The target is a Replication initiator A N-terminal domain-containing protein from Veillonella montpellierensis.

Target sequence: MKNSFIQVNKKLIMKLGVDVAVLYSVLLDNKSFASSRNRLYDDGYFHVSVDRLKSFTGYCKKTQNKLLLVLEKNKLIKIAYFGMPKRRFIKVL

Starting nanobody, numbered sequentially along the chain: QVQLVETGGGLVQPGGSLRLSCTASGFSLSGRFMTWYRQAPGKQRELVAVIYPDDSETNYTDSVRGRFTISRDNTKNMVYLQMNSLKPEDTAVYYCNVPFNKSWGQGTQVTVSS

Predicted complex (target, then binder):
């Protein structure tokens, strides 16, 4: 992993908590990776598996779903499920 | 203003072929997944075929694999479903869809009479 650091927005920590803010920053990192591989689809969606987010955050599926819903409720992301097999896609707003 | 219009359905005998067309307006198909779904009477809508944005990959539900082919023409902003070796169980309304699209077209009816 290049640069073993991610930037986390302090105002987001204060508004939504550290776990949500860290997850958001991990998603921004994953978006940049997907973009570099031409894997941003349909105006900005990228695939984010449960296992991939767990490898970056340590959060289990239940915790991921809880935190992702907070981000979506605050209009910071959109979550969609699609494909064969069905996969999780996220768009950062 | 985003619109998808399906055409090409009809009545066909078992073993026959049909080619469905889907015209997109209000947006470009370039860089997008495109899909076909179908819904038989009394059943839930099911994903039938998908084509990836770069056209390098397609996938199909098992019941149609080897018989149906999804393709597209980005210059015409159209997606197609070639359906060969049609069976009565393929009878359904067929819809094209852009994943994450909030609206659906009216669909096109395919009826395979036995």

All structures and binding effects described here come from computation, and only experiments could confirm them.

## Variant 1: G31R/V50R

In the starting nanobody, G31 in CDR1 shares a backbone-to-backbone hydrogen bond with target D42, and V50 in CDR2 rests against target F82 and M84. Replacing both with arginine is predicted to destabilize the complex severely, and no reliable binding arrangement emerges. A long, charged side chain probably suits the nonpolar neighbors of position 50 poorly, although either mutation could be responsible. The starting design remains the incumbent, the best so far.

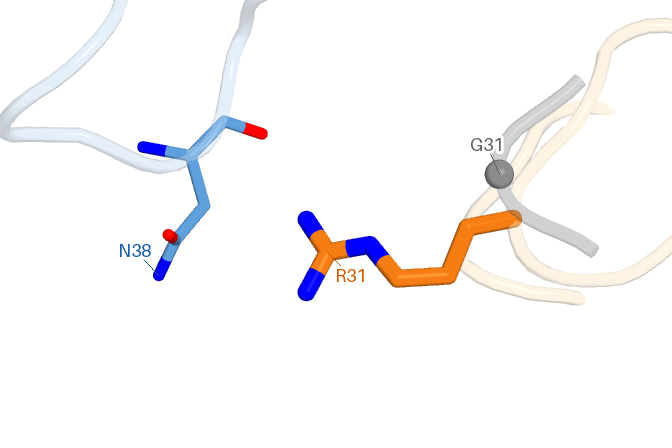
Close-up of G31R near target N38, with the old side chain in gray, the new one in orange and the target in blue. Each close-up shows one of several predicted models, with close polar atoms joined by dashes; only those that persist from model to model count as bonds in the text.

## Variant 2: L29V

L29 lies in CDR1 and has no lasting contact with the target. With the shorter valine, predicted affinity rises, and L29V joins the incumbent.

V29 does not engage the target either, but its neighbors change partners. Binder R32 leaves target D42 and its salt bridge with D43, and instead hydrogen-bonds to the side chain and backbone of N38. The binder's G31 backbone bonds to target R39, while P53 loses touch with target Y41. The benefit is probably indirect, with valine altering how the loop sits.

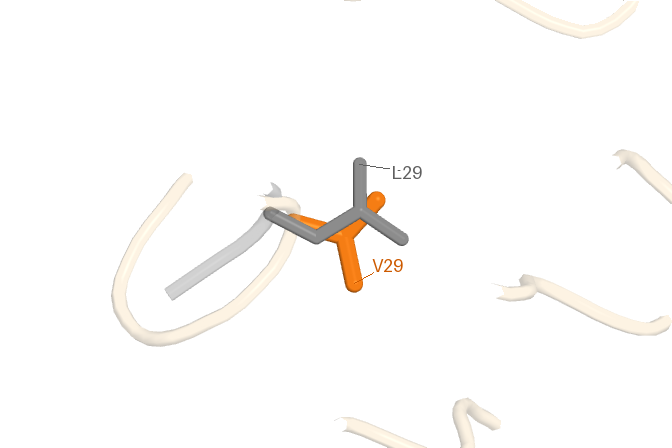
Close-up of L29V, with no target residue near enough to be drawn.

## Variant 3: S28R/N59I

S28 in CDR1 only grazes target N38. N59 in CDR2 lies against target M84 and hydrogen-bonds to its backbone. This variant is expected to be a much weaker binder, with no credible docked structure, and is dropped. Isoleucine cannot supply the side-chain hydrogen bond, and arginine adds bulk and charge at the edge of the interface, but the two effects cannot be separated.

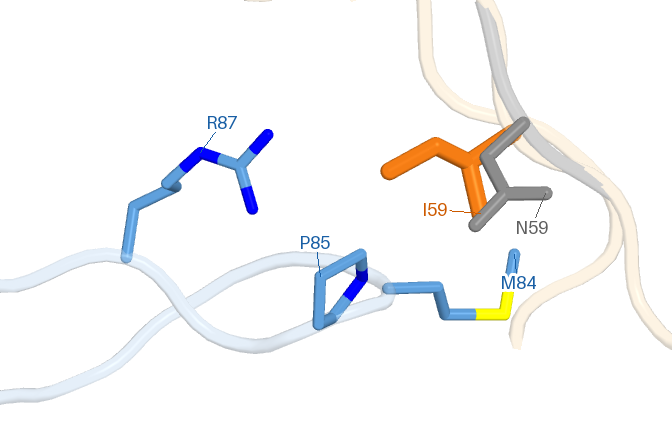
Close-up of N59I with target M84, P85 and R87.

## Variant 4: F100P/N101R

Both positions are in CDR3. F100 nestles among target Y41, D42, Y45, A80 and F89, whereas N101 just brushes D42. The predicted effect is strongly negative, and the incumbent stays. The variant finds no dependable position on the target. Losing the well-packed aromatic ring is the likelier cause, though this pair alone cannot show it.

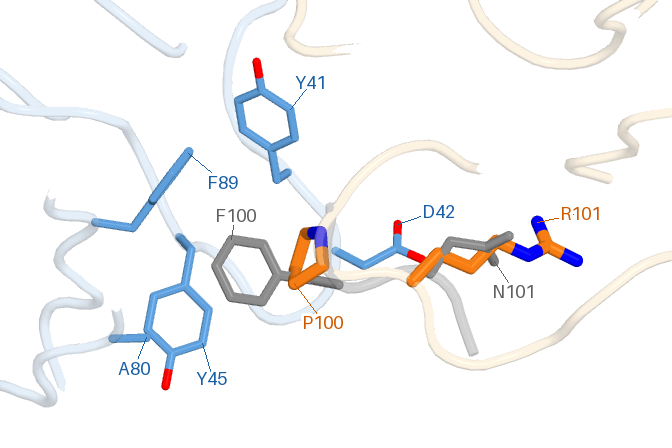
Close-up of F100P/N101R with target Y41, D42, Y45, A80 and F89.

## Variant 5: P99F

P99 in CDR3 sits against the rings of target Y41 and F82. Phenylalanine here is predicted to destabilize the complex, so proline is kept.

F99 reaches target D42, Y45, A80, F82 and F89, much of the patch that F100 occupies in the incumbent. The binder shifts, regaining some of the starting design's packing but losing the hydrogen bonds from G31 and R32 to target R39 and N38. The larger ring seems to win its contacts at the expense of the fit elsewhere.

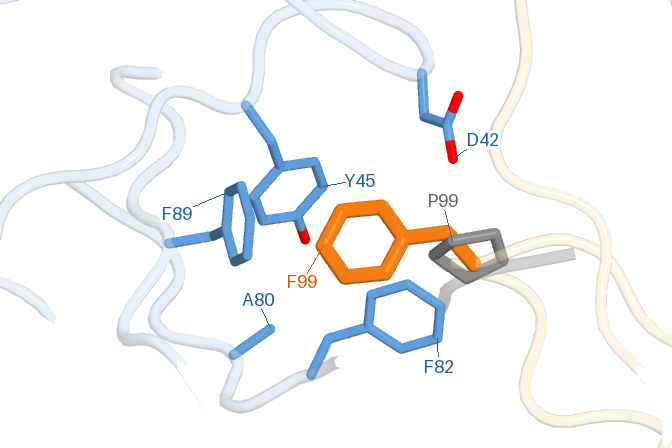
Close-up of P99F with target D42, Y45, A80, F82 and F89.

## Variant 6: N101R

Here the only mutation is at N101, which makes glancing contact with target D42. Predicted affinity is essentially unchanged, and the incumbent stands.

R101 leans on D42 but forms no salt bridge, despite the opposite charges. Meanwhile, binder R32 loses one hydrogen bond to target N38, and F100 loses contact with target Y41. These changes may cancel. The tolerance for arginine points to F100P as the trouble in variant 4.

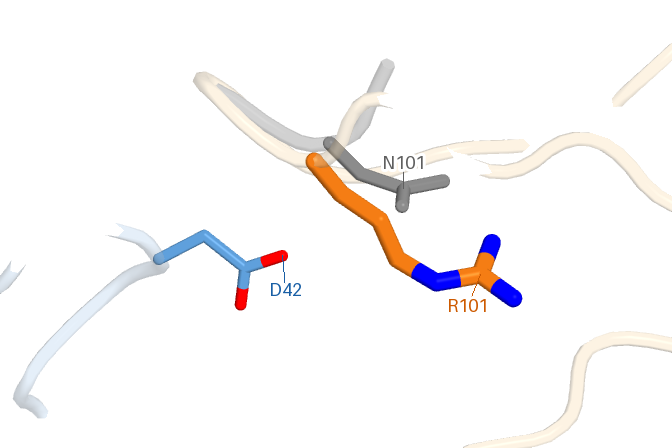
Close-up of N101R beside target D42.

## Variant 7: F100P

Proline alone now replaces the ring that sits among target Y41, D42, Y45, A80 and F89. Predicted affinity falls sharply, with no trustworthy model of the complex, and F100 stays. This mutation is therefore enough to account for variant 4. Proline is probably too small to fill the largely aromatic patch, and its restricted backbone may also distort CDR3.

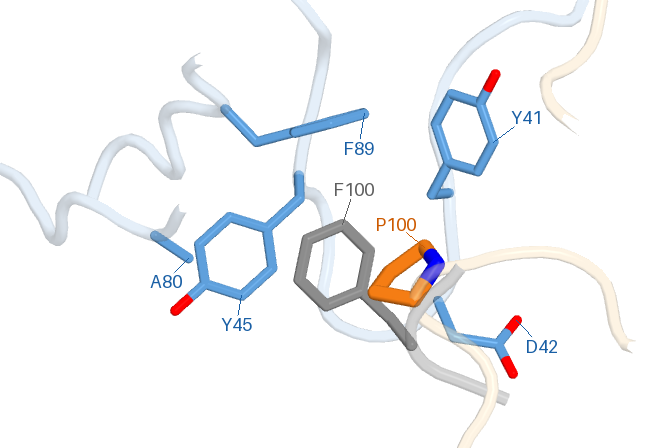
Close-up of F100P with target Y41, D42, Y45, A80 and F89.

## Variant 8: F100Y

Tyrosine adds one hydroxyl to the tip of the same ring, which contacts target Y45, A80 and F89, among others. The result is expected to be a far weaker binder and is set aside. No convincing bound arrangement appears, so aromatic character alone is evidently insufficient. The hydroxyl may point into a snug, nonpolar spot where it would shed water without finding a hydrogen-bond partner.

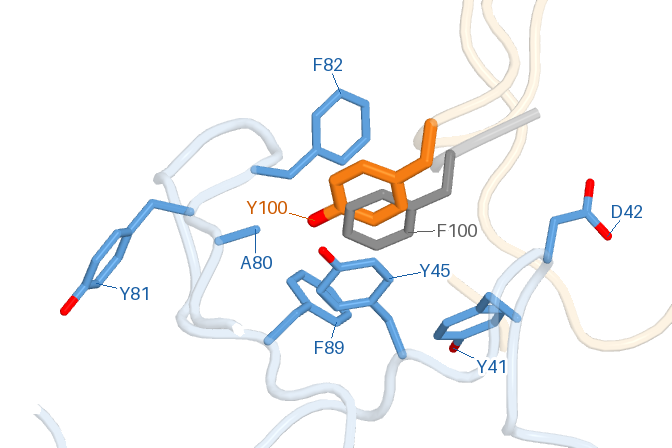
Close-up of F100Y with target residues including Y41, Y45, A80, F82 and F89.

## Variant 9: F100W

Tryptophan puts a broader double ring in place of F100 and its contacts with target Y41, D42, Y45, A80 and F89. The predicted effect is negative, though milder than with proline or tyrosine, and the incumbent holds.

W100 keeps these partners except D42. Elsewhere, binder G31 loses its bond to target R39, and F33 comes away from target H47. Since the larger tryptophan fares better than tyrosine, size alone cannot explain the series. The patch seems to prefer phenylalanine's shape and wholly nonpolar ring.

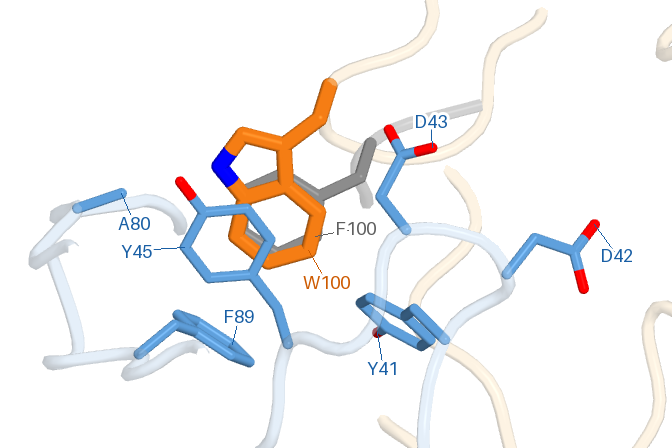
Close-up of F100W with target residues including Y41, Y45, A80 and F89.

## Variant 10: P99D

Aspartate replaces the proline that lies against target Y41 and F82. This is predicted to destabilize the complex greatly, leaving no well-defined binding mode, and it is not adopted. A carboxylate is probably costly to bury against aromatic rings. Since nonpolar phenylalanine also fared worse than proline, the compact shape or backbone constraint of P99 may matter too.

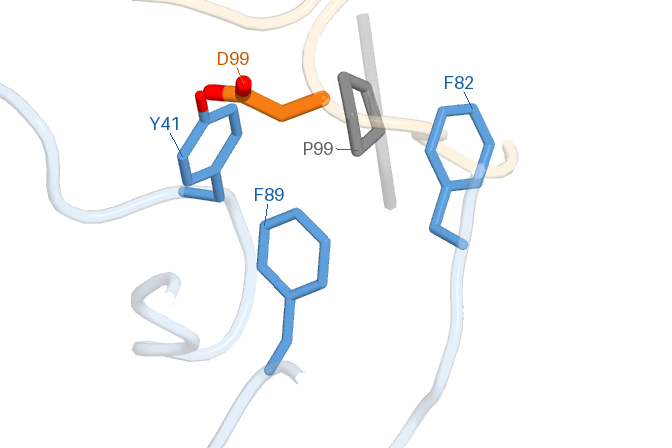
Close-up of P99D with target Y41, F82 and F89.

## Variant 11: R32S/F33D

In CDR1, R32 hydrogen-bonds to the target's N38 side chain and the backbones of N38 and L40, and it lies along Y41. F33 makes a backbone hydrogen bond with target Y41 and presses against H47, R87 and F89. With both replaced, predicted affinity falls, and neither mutation is kept.

S32 retains only a faint contact with Y41. D33 keeps the backbone bond, adds another hydrogen bond to Y41 and forms a salt bridge with R87, but the ring's packing is gone. Binder G31, V98 and F100 also lose contacts. The new polar interactions apparently do not repay these losses, though the cost cannot be assigned to either mutation.

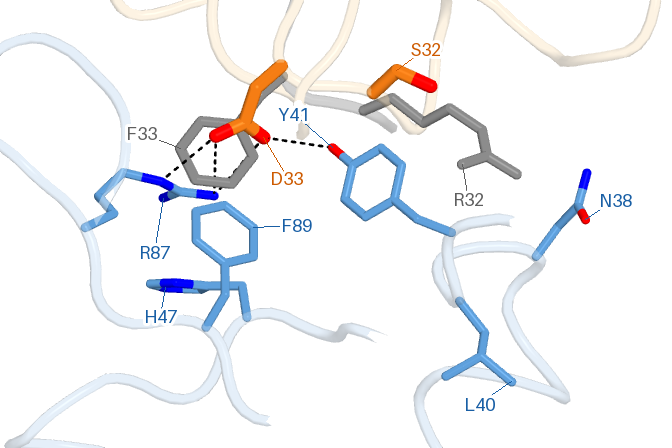
Close-up of R32S/F33D with target N38, L40, Y41, H47, R87 and F89.

## Variant 12: R32K/P53L

R32 engages target N38, L40 and Y41, while P53 in CDR2 has no consistent partner. The pair of mutations is predicted to stabilize the complex, and both enter the incumbent alongside L29V.

K32 preserves the hydrogen bonds to N38 and the packing on Y41, giving up the bond to L40. L53 makes a new contact with target R39, whose long side chain offers some nonpolar surface. Binder G31 loses its bond to R39, and F100 parts from target D42. Leucine's added packing is a plausible source of the gain, but neither mutation is tested alone.

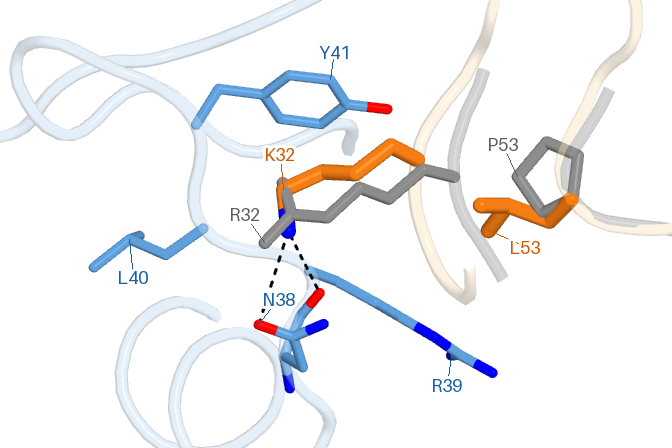
Close-up of R32K/P53L with target N38, R39, L40 and Y41.

## Variant 13: V50I/N59D

These CDR2 residues both touch target M84, and N59 also hydrogen-bonds to its backbone. The predicted effect is about neutral, so the incumbent is unchanged.

I50 contacts target F82 instead of M84. D59 stays against M84 but loses the hydrogen bond, as expected if asparagine was its donor. That bond appears dispensable in this combination, although isoleucine could be offsetting its loss.

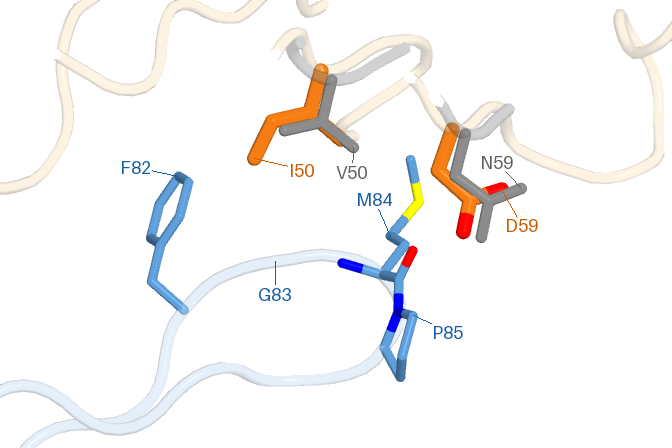
Close-up of V50I/N59D with target F82, G83, M84 and P85.

## Variant 14: G31D

In the incumbent, G31 only skims target N38, R39 and Y41. Aspartate leaves predicted affinity about where it was and is not carried forward.

D31 lightly touches the same residues and target R37, without forming a salt bridge to either arginine. Binder S30 and K32 each lose a hydrogen bond to target N38. Any attraction to the nearby positive charges may be balanced by this disturbance of the loop.

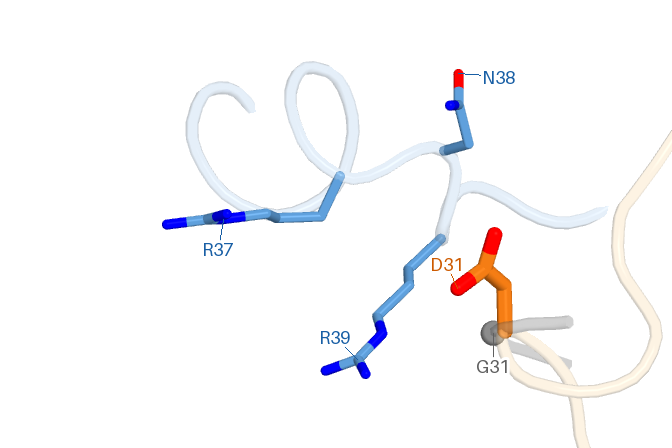
Close-up of G31D with target R37, N38 and R39.

## Variant 15: E57D

E57 in CDR2 forms a salt bridge with target R87. Aspartate keeps the charge on a side chain that is one carbon shorter. The variant is expected to be a stronger binder and becomes the incumbent.

D57 makes the same salt bridge, so the contacts do not explain the gain. One possibility is that the shorter side chain gives up less flexibility when it pairs with R87.

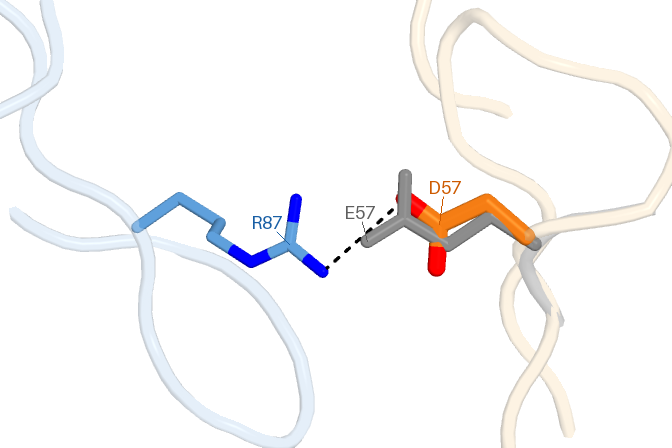
Close-up of E57D beside target R87.

## Variant 16: P99F

P99 still rests on target Y41 and F82, and phenylalanine is now tried in a background that also carries R32K/P53L/E57D. Predicted affinity drops steeply, and proline stays.

F99 spreads across target Y41, Y45, A80, F82 and F89. Binder F100 loses its contact with F89, and F33 trades target H47 for F82. As in variant 5, the second ring probably competes for a patch that F100 already fills well.

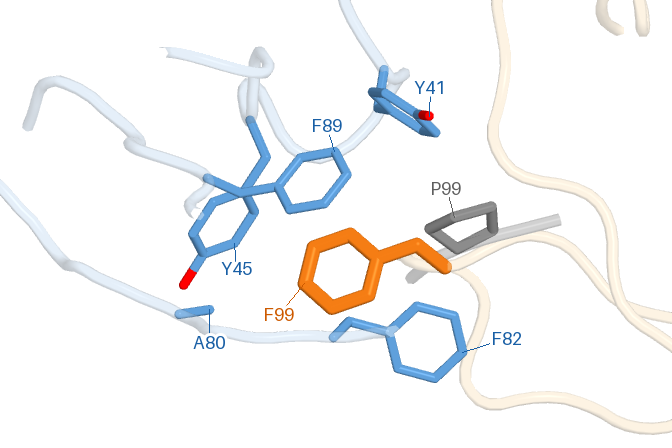
Close-up of P99F with target Y41, Y45, A80, F82 and F89.

## The resulting design

The best design overall carries L29V/R32K/P53L/E57D. It is expected to be a much stronger binder than the starting nanobody, although confidence in its modelled interface is only moderate.

Final sequence: QVQLVETGGGLVQPGGSLRLSCTASGFSVSGKFMTWYRQAPGKQRELVAVIYLDDSDTNYTDSVRGRFTISRDNTKNMVYLQMNSLKPEDTAVYYCNVPFNKSWGQGTQVTVSS

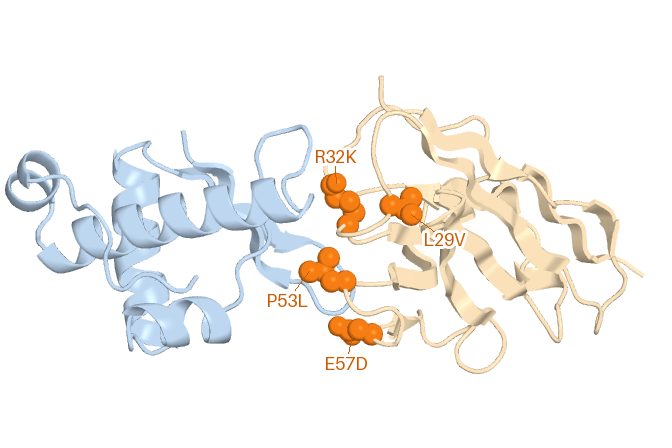
The whole final complex, with the target in pale blue, the binder in pale orange and the side chains that differ from the start as orange spheres.

## What this target wants from a binder

The predictions favor phenylalanine at binder position 100, set against target Y41, Y45, A80 and F89, with compact P99 beside it on Y41 and F82. Binder V98 adds packing on Y41. In CDR1, they favor a long hydrogen-bond donor at position 32 that reaches target N38 and lies along Y41, together with the F33 ring against H47, R87 and F89. Valine is preferred to leucine at position 29, apparently for its effect on the loop.

In CDR2, the predictions favor a short acidic residue at position 57 to pair with target R87, and leucine at 53, introduced together with K32, against R39. Nonpolar L47 in the framework and V50 cover target M84. Binder N59 hydrogen-bonds to the M84 backbone, and Y52, which is never varied, bonds to the backbones of M84 and P85.

The predictions argue against proline, tyrosine or tryptophan at position 100, and against phenylalanine or aspartate at 99. G31R/V50R, S28R/N59I and R32S/F33D are disfavored as pairs. Placing an opposite charge near a target residue, as with D31 or R101, brings no predicted benefit by itself.